# Varying a minibinder against Ral2

The target is Ral2 from Sulfolobaceae.

Target sequence: MNLSTFVFERGNLVSIYGESGVGKTSLSLELASQIRTSVFISTEGSLFEARLERIKVGEGVYFASVKSNIELFNGIINSLRYKPSLIVVDAINTFYRYERNVQNFLKLLIILRSIAESNVKILLVWEVSGSNKVAGEKFMRKFSDDALRITKSYIIGNLRKCKFKITERGVIGCL

Starting binder sequence: MTNSERDKQLGGMIIMFYLKELPPGLSLEEVARRSDELDKDPEFVAVVEEYLEVLEKVYKEKEAQ

The two are predicted to dock like this:
């Protein structure tokens, strides 16, 4: 089973979560390269930009970097003009972790789930706290068709898993 | 109509509200202002409220499986 088929097997809106450094962004970039046309919206700022300088992505992958909840909201709406097959948000809970504004966070999730209902794949990356808990976990579970835990070597779902390996050329899976 | 089908219908309506109100080229301030005005629109509010209620039912149905 290839990586994209595994990730989206249970539906169009999929969330991934896991400890920092396990490869969530690498997986997300790999999926954006495989599912074209794609829009990749990053909240990581200069760290994300540095990663882009070291990797090659094919045609039909569009990148945006956002610094606030309103920029993220606007970025999601504007992404629709590309008629994408995939929208990635890395990370969806960045601003919610600090602002704790439930109304603004719900707006993001409502629009994203509504887009997923129109046969667009959505990949949401969730940051974890220092206690390895997902900020907004209840919302992740309610709005996602699937929530996949990422470890160093596995993408783990409900009664299924995918072994993967991060290489210089991309992510290889499922092994 | 199933809860899943109604959820999709309401989601489509929400998308149309946003696409109508938020054309390309707006400043971030104007996007925020128009979004705030939508939050006061009784028709939009009613659609969003039903969407969230239906979504809760969809979620509970999935948990029961």
């Amino acid at each position: 089973m290839n990586l994209s088929t595994f990730v989206f097997e249970r539906g169009n809106l999929v969330s991934i979560y896991g400890e920092s450094g396990v490869g969530k962004t690498s997986l997300s970039l790999e999926l954006a390269s495989q599912i074209r046309t794609s829009v990749f919206i990053s909240t990581e700022g200069s760290l994300f930009e540095a990663r882009l300088e070291r990797i090659k992505v094919g045609e039909g992958v569009y990148f945006a970097s956002v610094k606030s909840n309103i920029e993220l909201f606007n970025g999601i709406i504007n992404s629709l003009r590309y008629k994408p097959s995939l929208i990635v948000v890395d990370a969806i809970n960045t601003f919610y972790r600090y602002e704790r504004n439930v109304q603004n966070f719900l707006k993001l999730l409502i629009i994203l789930r509504s887009i997923a209902e129109s046969n667009v794949k959505i990949l949401l990356v969730w940051e974890v706290s220092g206690s390895n808990k997902v900020a907004g976990e209840k919302f992740m579970r309610k709005f996602s068709d699937d929530a996949l835990r990422i470890t160093k070597s596995y993408i783990i779902g409900n009664l299924r898993k995918c072994k993967f390996k991060i290489t210089e050329r991309g992510v290889i899976g499922c092994l | 109509m199933t809860n899943s089908e109604r959820d999709k219908q309401l989601g489509g309506m929400i998308i149309m509200f946003y696409l109508k109100e938020l054309p390309p080229g707006l400043s971030l301030e104007e996007v925020a202002r128009r979004s705030d005005e939508l939050d006061k629109d009784p028709e939009f509010v009613a659609v969003v409220e039903e969407y969230l209620e239906v979504l809760e039912k969809v979620y509970k149905e999935k948990e029961a499986q």

All structures and binding effects here are computed rather than measured, so they may be mistaken.

## 1. Y51F

Problem: Does the binder's Y51, in helix 3, need its hydroxyl group?

Solution: Y51F is predicted to impair binding severely. Tyrosine rests against the target's I110, whereas the phenylalanine design cannot be placed reliably, leaving the cause unclear. The starting binder remains the parent sequence.

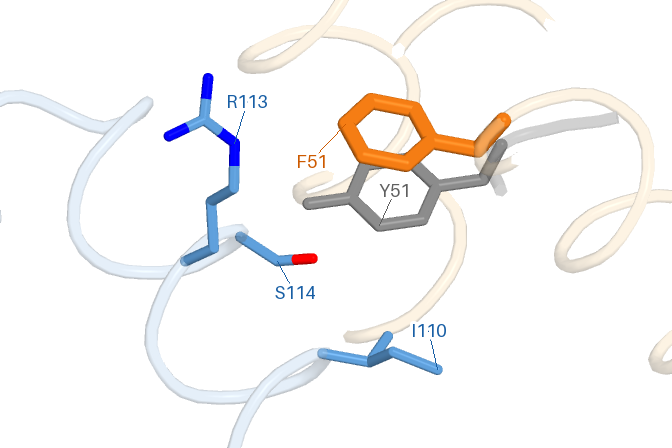
Y51F overlaid on the parent's pose, with the old side chain gray, the new one orange and target residues I110, R113 and S114 blue. Dashes in these pictures mark polar contacts in a single prediction; the description keeps to bonds found in a majority of the models.

## 2. Y18L/E56S

Problem: What happens when Y18L/E56S shortens side chains in helices 1 and 3?

Solution: Predicted affinity falls sharply, and both changes are dropped. Y18 had nestled against the target's F73, I77 and I111, while E56 formed a salt bridge with its K142. No dependable pose emerges, and either loss could be responsible.

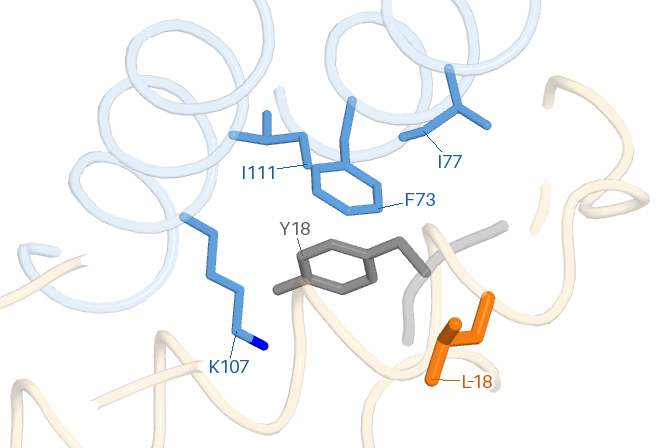
Y18L beside target residues F73, I77, K107 and I111.

## 3. S35T

Problem: How does helix 2 take the extra methyl group of S35T?

Solution: The change is predicted to improve binding and joins the parent sequence. Serine's hydrogen bond to the target's K107 gives way to threonine packing against its F73, which the binder's V31 stops touching. The methyl group plausibly suits that nonpolar ring.

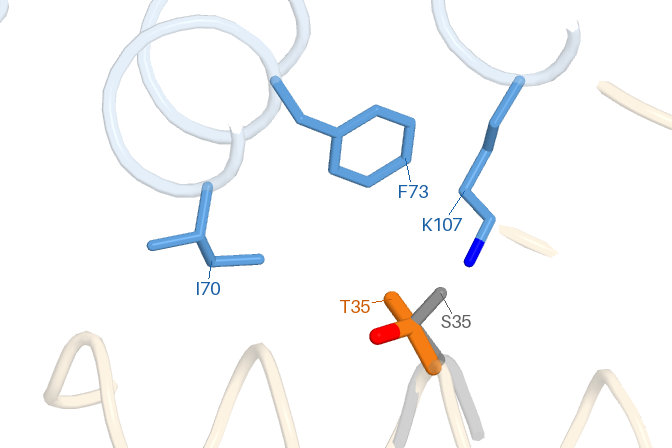
S35T with target residues I70, F73 and K107.

## 4. G11S

Problem: What does G11S do by adding a side chain in helix 1?

Solution: It is predicted to destabilize the complex greatly, so glycine stays. G11 only grazes the target's S114 and E117. Serine presses against S114 and makes a backbone hydrogen bond with it, but the binder's D7 loses its salt bridge to target R113, and K8 leaves target E117. Even a small side chain may shift this closely fitted helix.

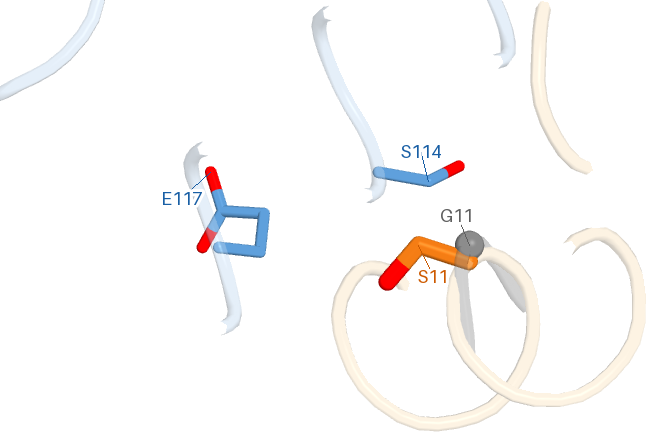
G11S next to target residues S114 and E117.

## 5. V31N

Problem: Does the polar amide introduced by V31N suit helix 2?

Solution: Predicted affinity falls, and valine is kept. Valine sits against the target's N74, which asparagine hardly reaches. Nearby, binder L28 replaces A32 against target I70, and binder T35 moves from target F73 to K107. Valine's compact, nonpolar shape may hold this patch together better.

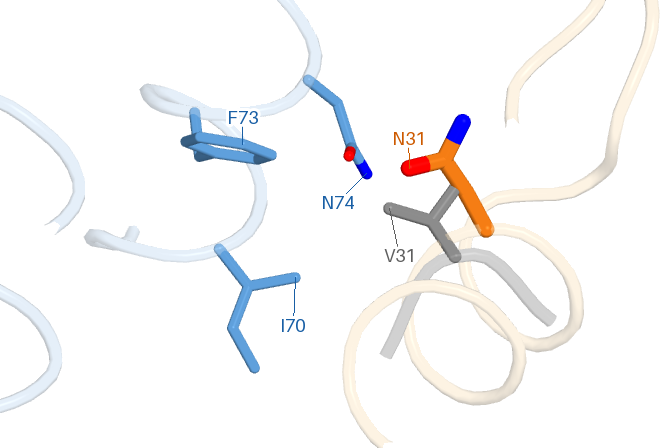
V31N among target residues I70, F73 and N74.

## 6. I15H

Problem: Can a histidine ring stand in for the binder's I15 in helix 1?

Solution: I15H is predicted to impair binding and is set aside. Both residues touch the target's S114 and I115. Elsewhere, binder G25 gains a backbone hydrogen bond to target N78, and V31 replaces T35 against target F73. These contacts offer no clear explanation, though histidine may be too polar beside I115.

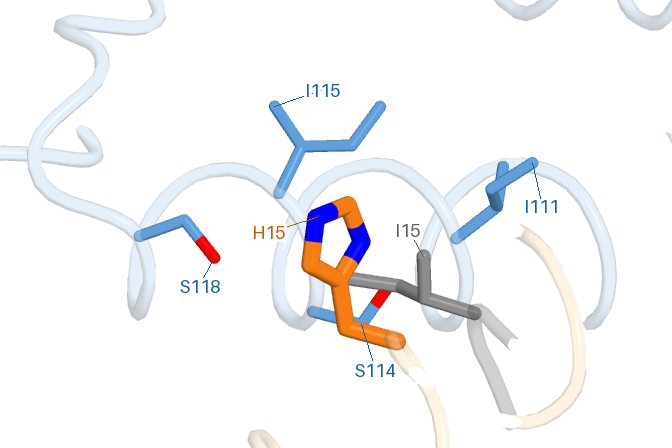
I15H with target residues I111, S114, I115 and S118.

## 7. Y51F

Problem: How does Y51F fare now that the parent sequence carries T35?

Solution: Again, predicted affinity falls steeply, and tyrosine stays. Y51 still lies against the target's I110, and its replacement gives no trustworthy arrangement. T35 apparently does not make the hydroxyl dispensable.

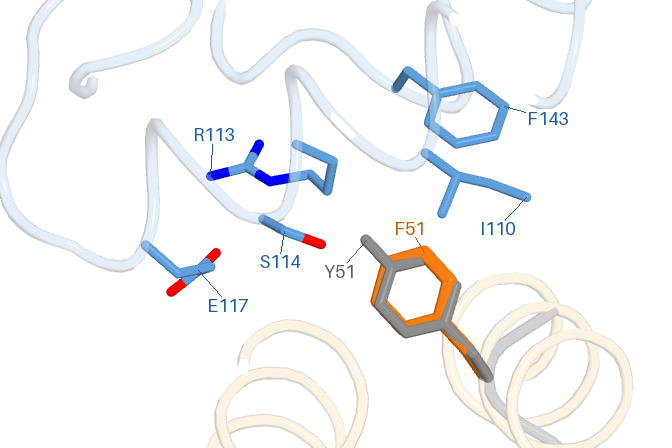
Y51F near target residues I110, R113, S114, E117 and F143.

## 8. I14W

Problem: What follows when I14W puts the largest side chain into helix 1?

Solution: The change is predicted to impair binding heavily and is discarded. Isoleucine makes a hydrophobic contact with the target's I110, while the tryptophan design has no reliable docking position. Its double ring may be too bulky here.

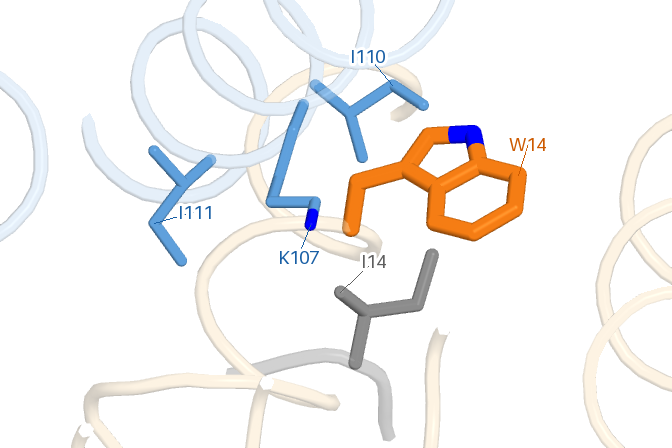
I14W overlaid on the parent's pose, with target residues K107, I110 and I111.

## 9. Y59K

Problem: What comes of Y59K, which trades a ring for a flexible, positive side chain late in helix 3?

Solution: It is predicted to stabilize the complex and is carried forward. Tyrosine leaned on the target's K142, whereas lysine hydrogen-bonds to the backbone of its R141, probably helped by its long reach.

Other shifts may contribute. Binder Y51 gains a hydrogen bond to the target's R113 backbone, and I14 meets target S114. Binder D7 exchanges its R113 salt bridge for contact with target E117, and L55 leaves target F143.

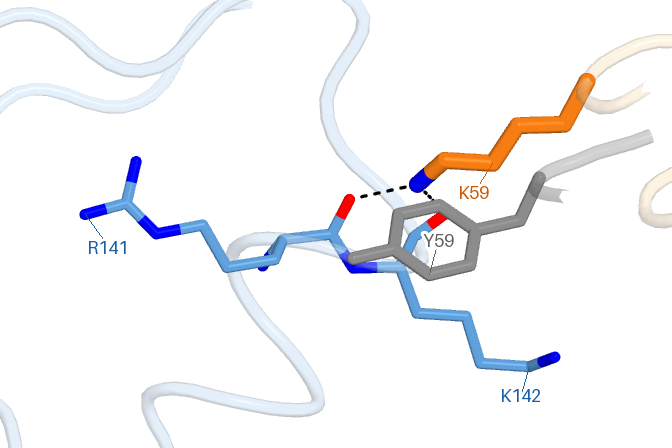
Y59K beside target residues R141 and K142.

## 10. Y51H

Problem: Can the smaller polar ring of Y51H do tyrosine's job in helix 3?

Solution: Predicted affinity falls a long way, so the parent sequence stands. Y51 now touches the target's I110, R113, S114 and E117 and hydrogen-bonds to the backbones of R113 and S114. Histidine yields no convincing pose, perhaps because it cannot span this site.

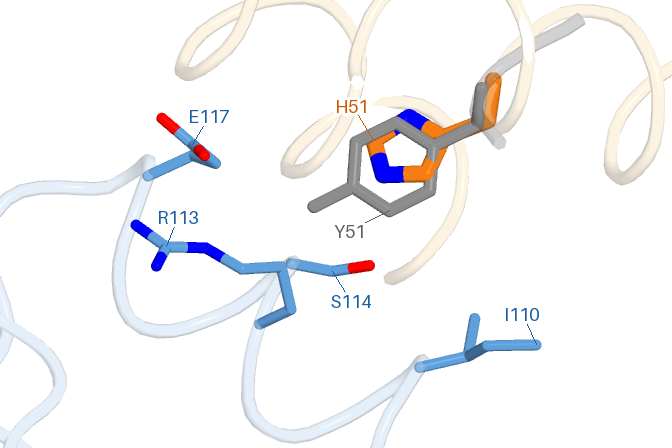
Y51H overlaid on the parent's pose, with target residues I110, R113, S114 and E117.

## 11. Y51F

Problem: With both T35 and K59 in the binder, what does Y51F do?

Solution: It is predicted to destabilize the complex severely and is not kept. Phenylalanine cannot make the hydroxyl's bonds to the target backbone at R113 and S114. That loss may matter, but the modelled complex is too uncertain to confirm it.

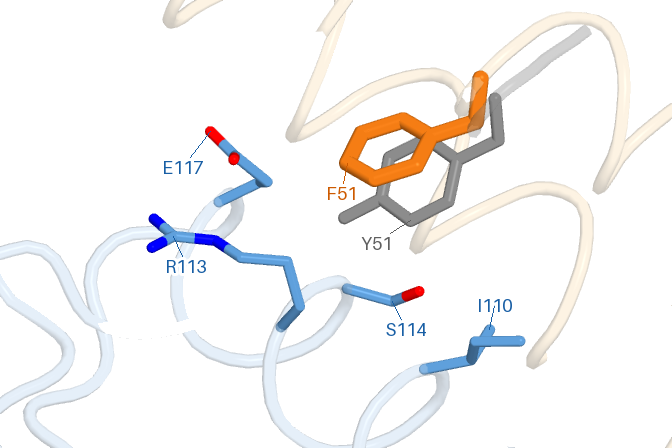
Y51F overlaid on the parent's pose, among target residues I110, R113, S114 and E117.

## 12. L19F

Problem: How does the binder respond to L19F, a larger hydrophobic residue in helix 1?

Solution: This change is predicted to impair binding greatly, and leucine remains. L19 only brushes the target's I77 and L80, yet with phenylalanine the binder cannot be positioned with confidence. Light contact need not mean there is room for a rigid ring.

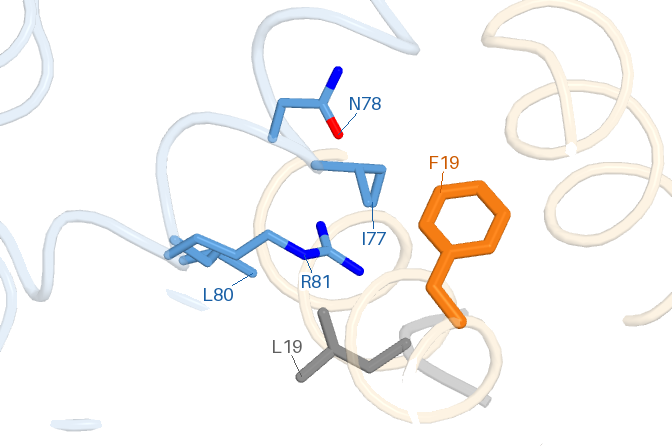
L19F overlaid on the parent's pose, with target residues I77, N78, L80 and R81.

## 13. D7N/I14F

Problem: What if D7N/I14F removes a charge and adds a ring in helix 1?

Solution: Predicted affinity falls markedly, and neither change is retained. N7 removes the like-charge pairing with the target's E117 but scarcely contacts it. F14 keeps target I110 and swaps S114 for I111. Binder Y51 loses both its E117 contact and its bond to the R113 backbone. The new ring may displace Y51, although the two changes cannot be judged separately.

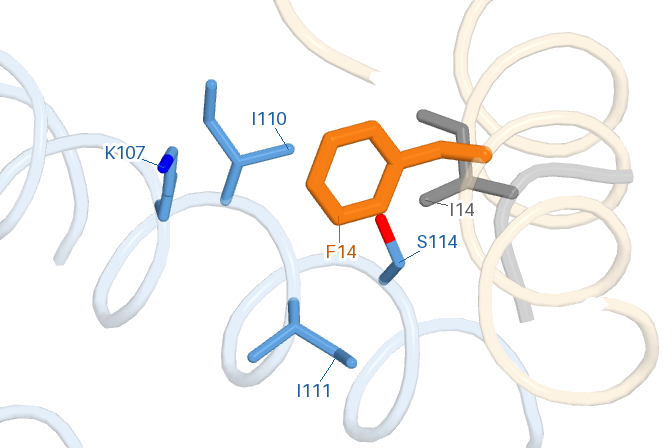
I14F with target residues K107, I110, I111 and S114.

## 14. D7L/Y51F

Problem: What results when D7L/Y51F makes helices 1 and 3 less polar together?

Solution: Predicted affinity rises, and both changes enter the parent sequence. Leucine lies against the target's E117 without aspartate's repelling charge. F51 keeps target I110, R113 and S114 but lacks tyrosine's hydrogen bonds and E117 contact. The binder's P24 and L55 regain target R81 and F143, respectively.

Only D7L separates this design from design 11, so leucine is what makes F51 acceptable in the predictions. Relieving the repulsion may offset the missing bonds. D7L alone is untested, so whether F51 adds anything is unknown.

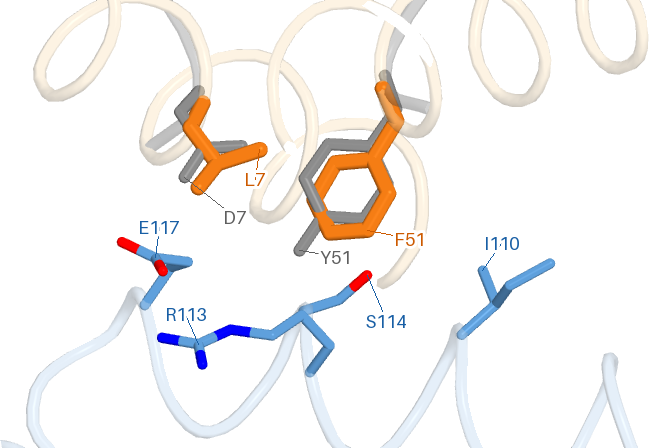
D7L/Y51F with target residues I110, R113, S114 and E117.

## 15. K62E

Problem: Does the charge reversal K62E matter near the end of helix 3?

Solution: Predicted affinity is essentially unchanged, and lysine stays. A salt bridge with the target's D145 becomes a pairing of negative charges. Water and a mobile helix end may soften the expected penalty.

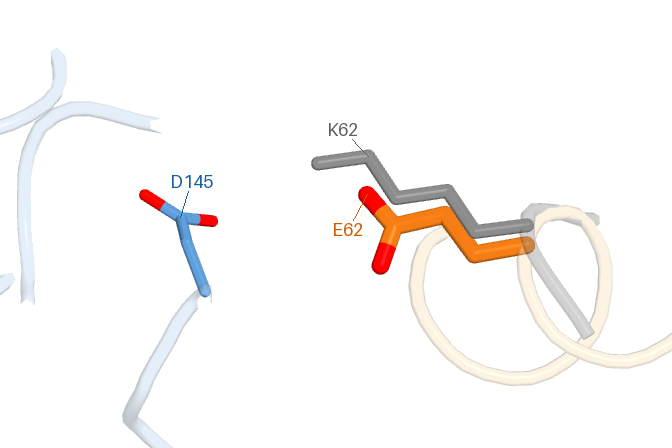
K62E beside target residue D145.

## 16. T35S

Problem: What does T35S, restoring serine in helix 2, do in this background?

Solution: Predicted binding holds about steady, so threonine is retained. Serine recovers the hydrogen bond to the target's K107, while the binder's L22 and V31 take over contact with target F73. The two arrangements seem to balance, suggesting that threonine's earlier advantage depends on the surrounding sequence.

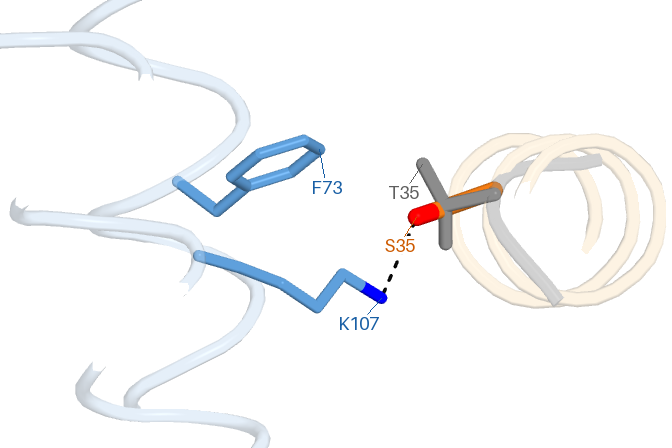
T35S with target residues F73 and K107.

## What Ral2 wants from a binder

The best variant is design 14, which carries D7L/S35T/Y51F/Y59K and is predicted to bind far better than the starting binder.

Its sequence: MTNSERLKQLGGMIIMFYLKELPPGLSLEEVARRTDELDKDPEFVAVVEEFLEVLEKVKKEKEAQ

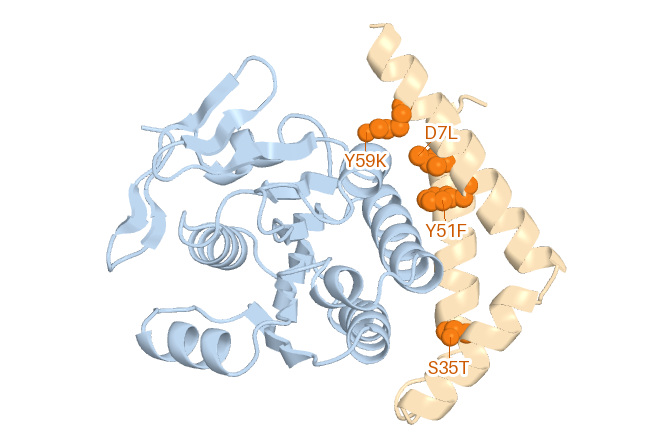
The whole final complex, with Ral2 pale blue, the binder pale orange and the side chains that differ from the start as orange spheres.

The predictions favor a largely hydrophobic interface. In binder helix 1, I14 and I15 cover the target's I110, S114 and I115, while aromatic Y18 meets its F73, I77 and I111. In helix 2, nonpolar L28, V31 and A32 gather around target I70, position 35 accepts threonine or serine, and D39 pairs with target K107. In helix 3, L52 and L55 share target F143, and lysine at 59 reaches the target backbone. The charge at 62 matters little.

Binder position 51 favors a six-membered aromatic ring: tyrosine when residue 7 is aspartate, with phenylalanine tolerated once leucine faces the target's E117. The predictions also favor keeping glycine at 11, avoiding bulky rings at 14 and 19, and avoiding polar replacements at 15 and 31.